# Designing a minibinder for 6-carboxy-5,6,7,8-tetrahydropterin synthase

The target is 6-carboxy-5,6,7,8-tetrahydropterin synthase from unclassified Acidobacteriota.

Target sequence: MKMVFPICFSRKPRLKNSFFVTASIPCKVVYREEKQLKGNRFSLVVTLSSEELDKDGFVVDFDPVQQVLENLRNRLESEPLNQLTGEPFSMKSLLYFIHQQLDESIKTPHIIQKVYLEGDREGFGLEVI

Starting binder: NIPPDEYGNPPFTLEFVLVEPLSDEEVDEIVEDQLERIEKRLRPDRVVVDVRAEKIEGGYVVKIPFYLYRRPPQ

Here is the predicted structure of the unmutated complex.
Amino acid sequence: MKMVFPICFSRKPRLKNSFFVTASIPCKVVYREEKQLKGNRFSLVVTLSSEELDKDGFVVDFDPVQQVLENLRNRLESEPLNQLTGEPFSMKSLLYFIHQQLDESIKTPHIIQKVYLEGDREGFGLEVI
Amino acid sequence: NIPPDEYGNPPFTLEFVLVEPLSDEEVDEIVEDQLERIEKRLRPDRVVVDVRAEKIEGGYVVKIPFYLYRRPPQ
Repeated sequence: MKMVFPICFSRKPRLKNSFFVTASIPCKVVYREEKQLKGNRFSLVVTLSSEELDKDGFVVDFDPVQQVLENLRNRLESEPLNQLTGEPFSMKSLLYFIHQQLDESIKTPHIIQKVYLEGDREGFGLEVI
Repeated sequence: NIPPDEYGNPPFTLEFVLVEPLSDEEVDEIVEDQLERIEKRLRPDRVVVDVRAEKIEGGYVVKIPFYLYRRPPQ
């Protein structure tokens, strides 16, 4: 267990700060349904957490995270999701695919705290307990 | 929910959940330190949008939205 503050002037064993970064990116998923190519637009919202900060005082290096998100966006709009997953399209299958891709691509010991898909209507999300 | 910038760059939000009792002045010092770190990391293209600090029971939640850089997407 580590207890580190950004300014590092006190330690309190019973108190624990939490550090998060949230990034969001607009996405479009494509999929096949009844032999037609269809698509949905949404905002992908990803929250990463850590109990410690890196040497620069950040939760994570932002550049790799941005690149991962942009690569995922490009992939989702270019390849039908059914083809990528081998399953019929659903918002659940999209969410699990995104989580799996993020988990494989974010190579630091960070916790993916939340993956959330936000549209014009009610969102759908996965959260680590 | 902060939209992408005019070039399509995604926003980031740094969030601190500080669980010890801090004065407003101590929270301001933490915010200023984090803004300084963000400025050292970001090149001239950075944009910091509307820093927020909210008091909660037993602590503070500080949110610092920013864009990593401002340039056209590839």

All structures and changes in binding described here are a computer model's predictions, not experimental observations.

## The binder's first strand and its neighbors

How does the mutant I2T/P10A/F12I/Q34R compare with the starting binder, our first reference? Predicted affinity falls. In the reference, binder Phe12 lies against target Val21, Ala23, Phe62, Val65 and Gln66, while binder Pro10 meets target Ile25 and Gln66. The mutant cannot be placed reliably. Smaller side chains may leave this largely nonpolar surface underfilled, though no single mutation can be blamed.

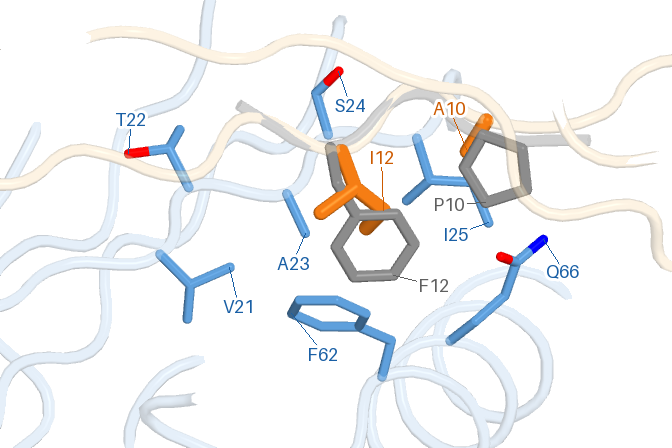
F12I and P10A near target Val21, Ala23, Ile25, Phe62 and Gln66, with old side chains gray, new ones orange and target residues blue. The close-ups each come from a single predicted structure, whose polar contacts are dashed; some don't hold up in repeat predictions, and the text doesn't count them.

What does I2L/F12N/E15V/I30Y do? The calculation disfavors it and finds no dependable bound arrangement. A small, polar asparagine seems a poor substitute for binder Phe12 among hydrophobic neighbors. Binder Glu15, which pairs backbones with target Phe20 and rests against it, changes too, so the cause remains uncertain.

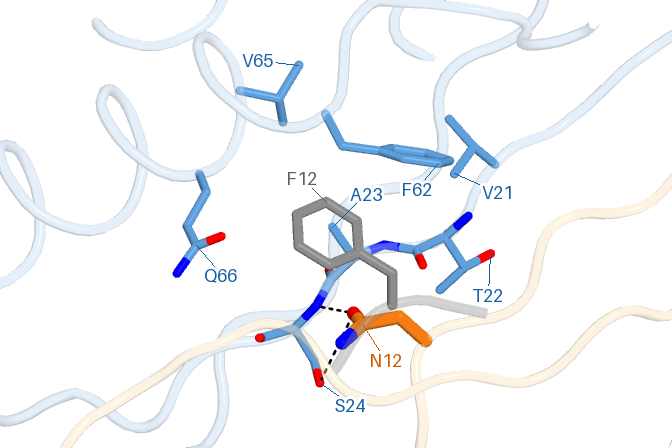
F12N beside target Val21, Ala23, Phe62 and Val65.

How does P11R/L14I/Q34I/V47I fare? Computed binding goes down, again without a trustworthy pose. In the reference, binder Pro11 makes a backbone hydrogen bond with target Ser24, Leu14 grazes target Phe20 and Val59, and Gln34 grazes target Gly57. These contacts do not explain the loss.

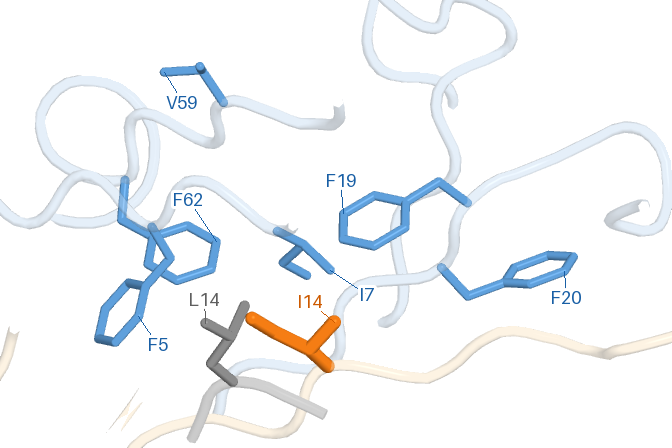
L14I near target Phe19, Phe20, Val59 and Phe62.

What happens with P11L alone? Predicted affinity rises, and this mutant becomes the reference. Binder Leu11 keeps the backbone bond to target Ser24. Leucine has the amide hydrogen and backbone freedom that proline lacks, which may suit a pairing strand. Elsewhere, binder Gly8 gains a backbone hydrogen bond to target Arg73 and binder Arg37 reaches target Asp56, while binder Asn1 and Pro4 lose their contacts.

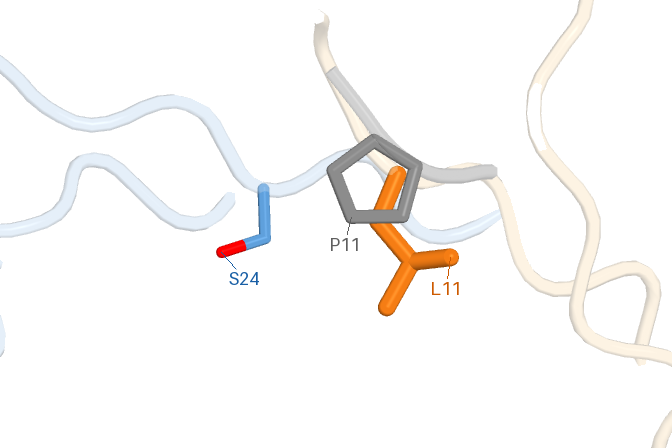
P11L beside target Ser24.

What is the effect of F12R/I38T/R41E? Computed binding drops sharply, and the model cannot settle on a pose. Arginine brings charge to the hydrophobic site of binder Phe12, and threonine offers less nonpolar surface than binder Ile38 did to target Phe58. Glutamate replaces binder Arg41, which formed salt bridges with target Asp56 and Asp61, and could repel them. Any of these might contribute.

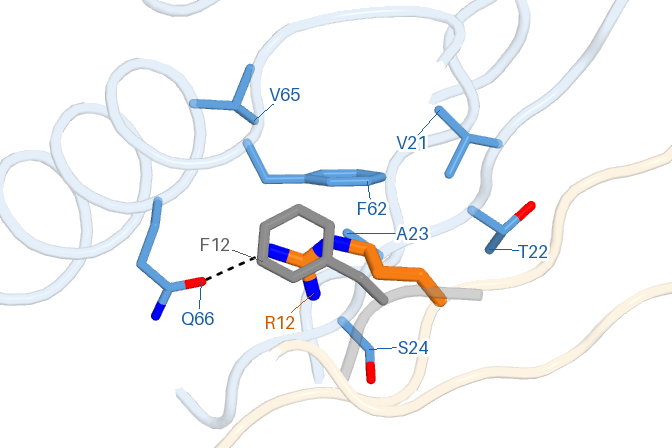
F12R near target Val21, Ala23, Phe62 and Val65.

Where does P10V/V19H/D45N/Y60W stand? It is favored by the calculation and becomes the reference. Binder Val10 keeps proline's contacts with target Ile25 and Gln66 and adds Leu69, plausibly a better hydrophobic fit. Binder His19 retains contact with target Leu15 and the backbone bond to Asn17, but gives up Arg14 and Lys16. Binder positions 45 and 60 make no lasting target contact. The credit belongs to the set.

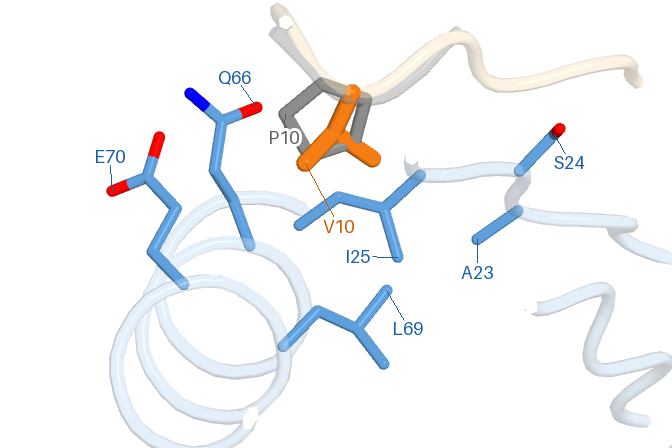
P10V near target Ile25, Gln66 and Leu69.

## Around target Phe19 and Phe62

What follows from F16A/E57P/R70K? Predicted affinity is about unchanged, so the reference stays. Binder Ala16 still touches target Phe19, as the phenylalanine did, and the other mutated positions have no steady partner. Binder Asn9 picks up target Ile25 and Glu70 while Gly8 loses target Arg73, perhaps an even exchange.

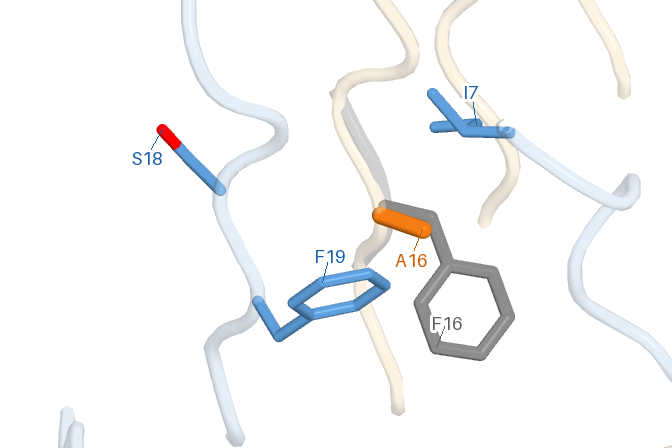
F16A beside target Ile7, Ser18 and Phe19.

And F16A by itself? Computed binding holds level, and the mutation is not kept. The contact with target Phe19 survives, and binder Val10 adds one with target Ala23. In this reference, the ring of binder Phe16 appears to contribute little.

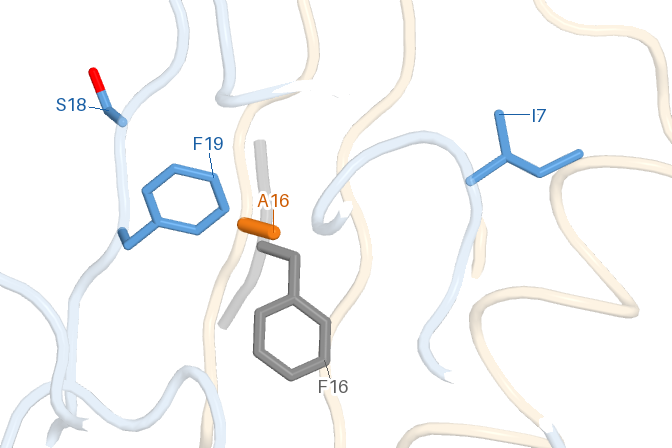
F16A with target Ile7, Ser18 and Phe19.

How does L14V/L42F/V61I compare? The calculation has no clear preference, and the reference stands. Binder Val14 keeps target Phe62 but loses Phe58. In the binder's helix, Phe42 reaches target Phe58, Phe62 and Asp63, where leucine had no stable contact. The pose shifts and binder Leu68 leaves target Asp63, so gains and losses may cancel.

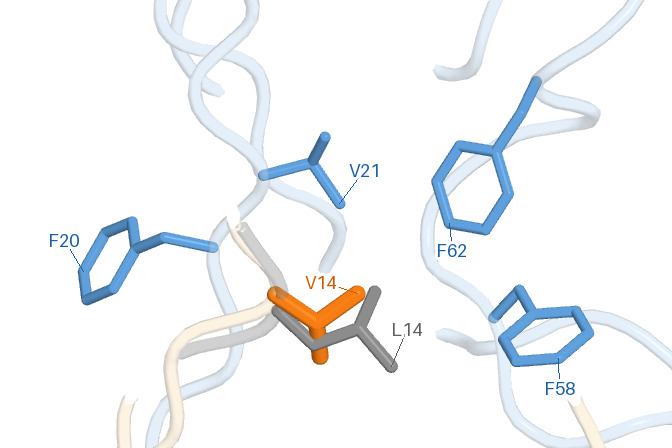
L14V near target Phe20, Val21, Phe58 and Phe62.

What about Y7E/L14V/L42F? Computed binding goes up, making this the new reference. Binder Val14 and Phe42 both lie against target Phe62, and binder Leu68 leaves it. Along the binder's strand, Phe12 gains target Val21, Phe16 gains target Leu53, and Val17 trades target Ser18 for Phe20.

A smaller side chain at 14 may make room for the ring at 42. Yet the same pair brought no gain in the previous mutant, so adding Y7E or omitting V61I seems to matter. Neither position contacts the target steadily, leaving the difference unexplained.

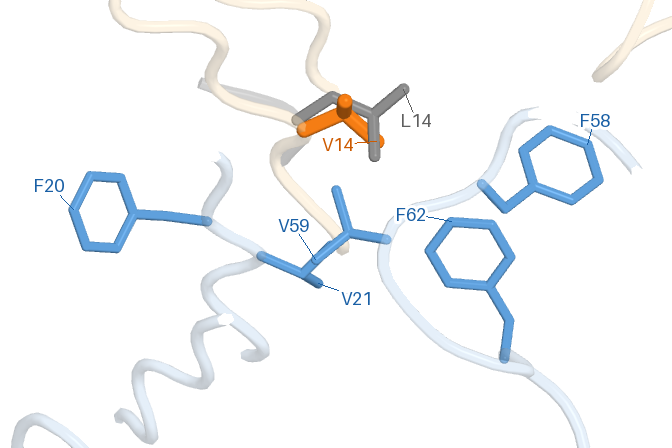
L14V among target Val21, Phe58, Val59 and Phe62.

## The rim of the interface

What does V17T/L68I/Y69L/R70K change? Predicted affinity falls. Binder Thr17 hydrogen-bonds to target Ser18 but loses valine's packing against Phe20, possibly a poor trade. Binder Ile68 moves its side-chain contact from target Gln66 to Phe62, and Lys70 keeps the salt bridge to target Glu70 without arginine's packing. Binder Phe16 also loses target Leu53, so the cost could be spread across several sites.

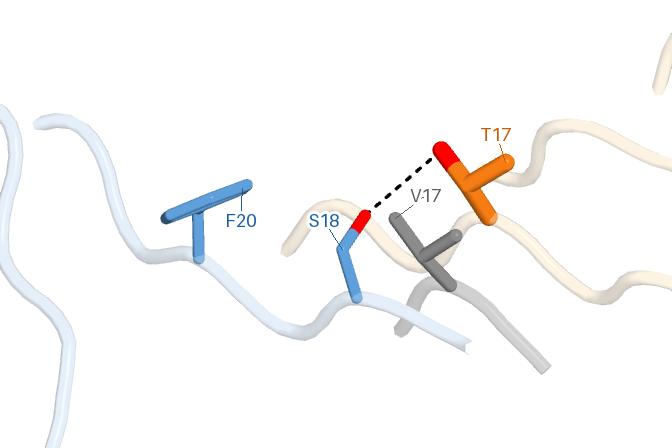
V17T beside target Ser18 and Phe20.

How is Q34R/K55R/L68P judged? It is disfavored by the calculation. Binder Arg34 keeps glutamine's hydrogen bond to the backbone of target Gly57 and adds one to that of Asp56, while binder Pro68 loses target Gln66. Binder Val14 and Phe16 also part from target Phe62 and Leu53, respectively. Extra polar contacts may not make up for disturbed hydrophobic packing.

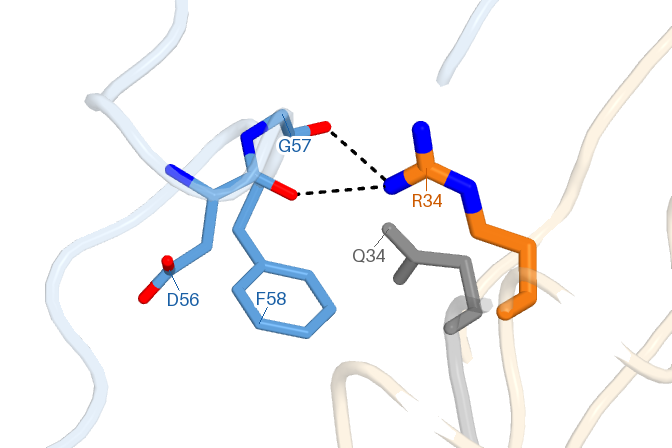
Q34R near target Asp56, Gly57 and Phe58.

What does F16A do to the present reference? Computed binding goes down. Binder Phe16 now spans target Phe19 and Leu53, whereas alanine touches Phe19 and Phe5 but misses Leu53. Binder Phe12 loses target Val21, and Val17 loses target Phe20. The same mutation was neutral earlier, which suggests that the ring matters once the surrounding structure brings it up to Leu53.

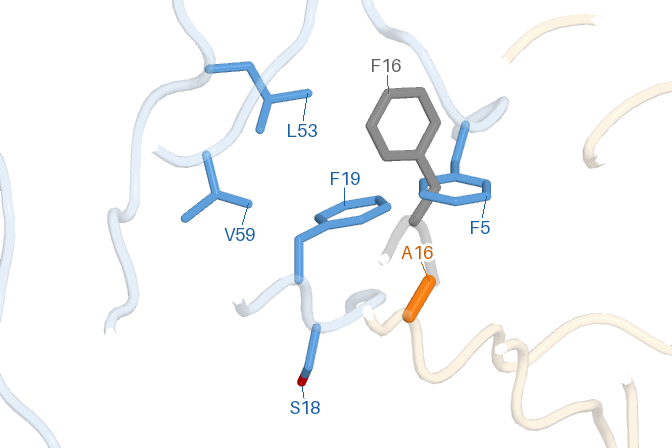
F16A among target Phe5, Phe19, Leu53 and Val59.

How does I2P/F16A/R70K perform? Predicted affinity declines. Binder Ala16 again misses target Leu53, and the same contacts with target Val21 and Phe20 disappear. Binder Lys70 retains the salt bridge to target Glu70, and position 2 stays free of lasting contact. F16A is the likeliest cause, since it is disfavored alone.

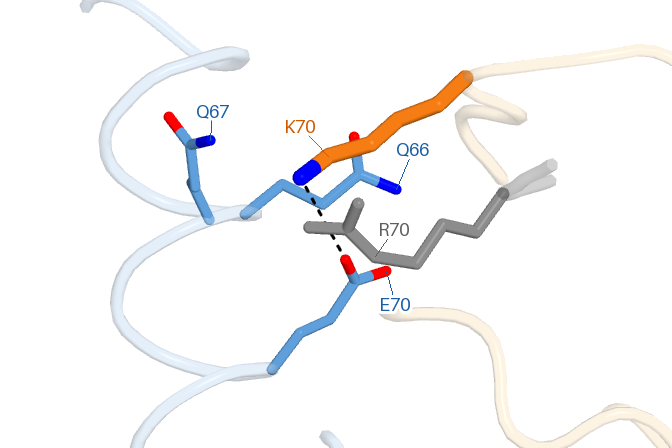
R70K near target Gln66, Gln67 and Glu70.

## The binder's helix and fourth strand

What is the result of F12V/I38L/R41Q/E57F? The calculation strongly disfavors it. Binder Val12 touches only target Phe62, giving up Val21, Ala23, Val65 and Gln66. Binder Leu38 only brushes target Phe58. Binder Gln41 keeps target Phe58 and hydrogen-bonds to Asp61, but arginine's salt bridges to Asp56, Asp61 and Asp63 are gone. Hydrophobic filling and charge pairing weaken together, so their shares cannot be separated.

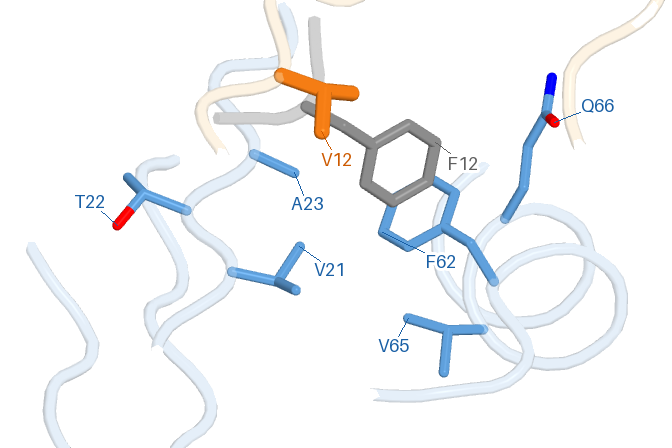
F12V near target Val21, Ala23, Phe62, Val65 and Gln66.

How does E54R/L68P/R70K compare? Computed binding scarcely moves, and the reference is retained. Binder Pro68 loses the backbone bond to target Gln66 and only skims that residue. Binder Lys70 lets go of target Glu70, and position 54 has no regular partner. These rim contacts therefore appear dispensable.

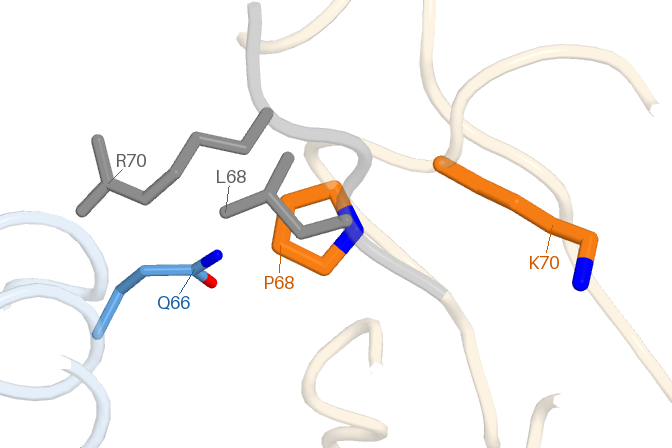
R70K and L68P near target Gln66, with the old binder overlaid on the new pose.

What comes of E15D/R37Q/E57N/R70K? Predicted affinity falls steeply. Binder Asp15 keeps its contacts with target Phe20 and adds a hydrogen bond to Thr22, while Lys70 still pairs with target Glu70. Binder Gln37 keeps target Phe58 but loses arginine's hold on Asp56 and Gly57. Binder Arg41 also loses target Asp63, and Phe16 loses target Leu53. Removing a long, positive side chain from this acidic patch is a plausible cause, though aspartate's low preference for strands may contribute.

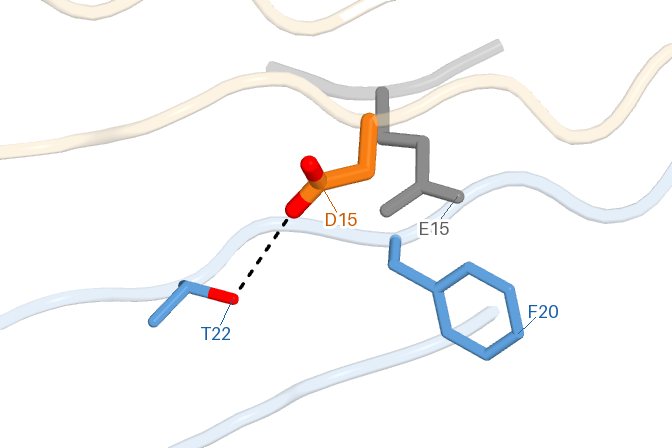
E15D beside target Phe20 and Thr22.

What does L68P do alone? Predicted affinity stays about the same, and the reference is unchanged. Binder Pro68 gives up leucine's backbone bond and most of its contact with target Gln66 at no evident cost. This suggests that the loss with Q34R/K55R/L68P involved the other mutations, more plausibly Q34R, which sits at the interface.

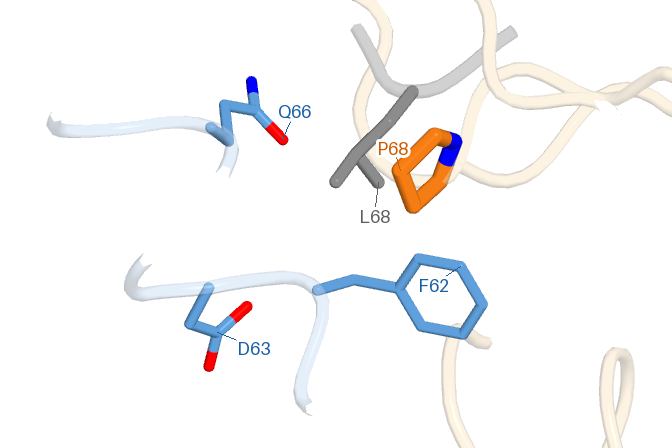
L68P near target Phe62, Asp63 and Gln66.

## What the predictions favor

The best design carries Y7E/P10V/P11L/L14V/V19H/L42F/D45N/Y60W. Its predicted affinity is far above that of the starting binder, and its interface is modelled with confidence.

Final binder: NIPPDEEGNVLFTVEFVLHEPLSDEEVDEIVEDQLERIEKRFRPNRVVVDVRAEKIEGGWVVKIPFYLYRRPPQ

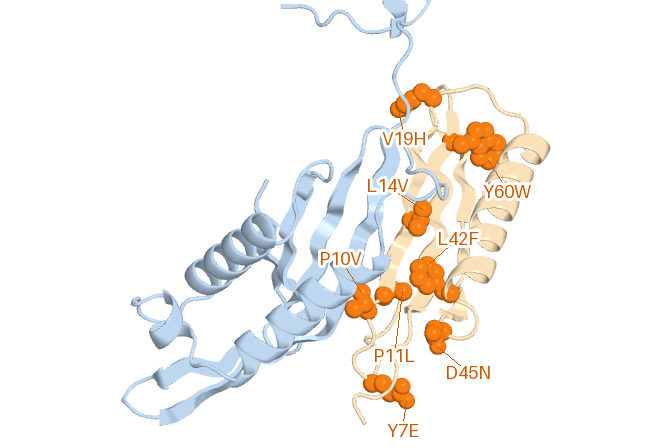
The whole final complex, with the target pale blue, the binder pale orange and side chains that differ from the start as orange spheres.

The predictions favor a binder strand whose residues 11, 13, 15 and 17 pair backbones with target Ser24, Thr22, Phe20 and Ser18. Leucine is preferred to proline at binder position 11.

Hydrophobic side chains accompany this pairing. Binder Phe12 fills the site around target Val21, Ala23, Phe62 and Val65, and Phe16 spans target Phe19 and Leu53. Binder Val10 meets target Ile25, Val17 meets target Phe20, and Val14, Phe42 and Phe66 gather around target Phe62.

At the target's acidic patch of Asp56, Asp61 and Asp63, the calculation favors designs that keep binder Arg37 and Arg41, with Ile38 against target Phe58. Binder positions 68 and 70 appear more tolerant.

The changes to avoid, by these predictions, are shrinking binder Phe16 once it reaches target Leu53, putting smaller or polar residues at 12, and removing positive charge at 37 or 41. Only the first was tested alone, and the others are inferred from combined mutations.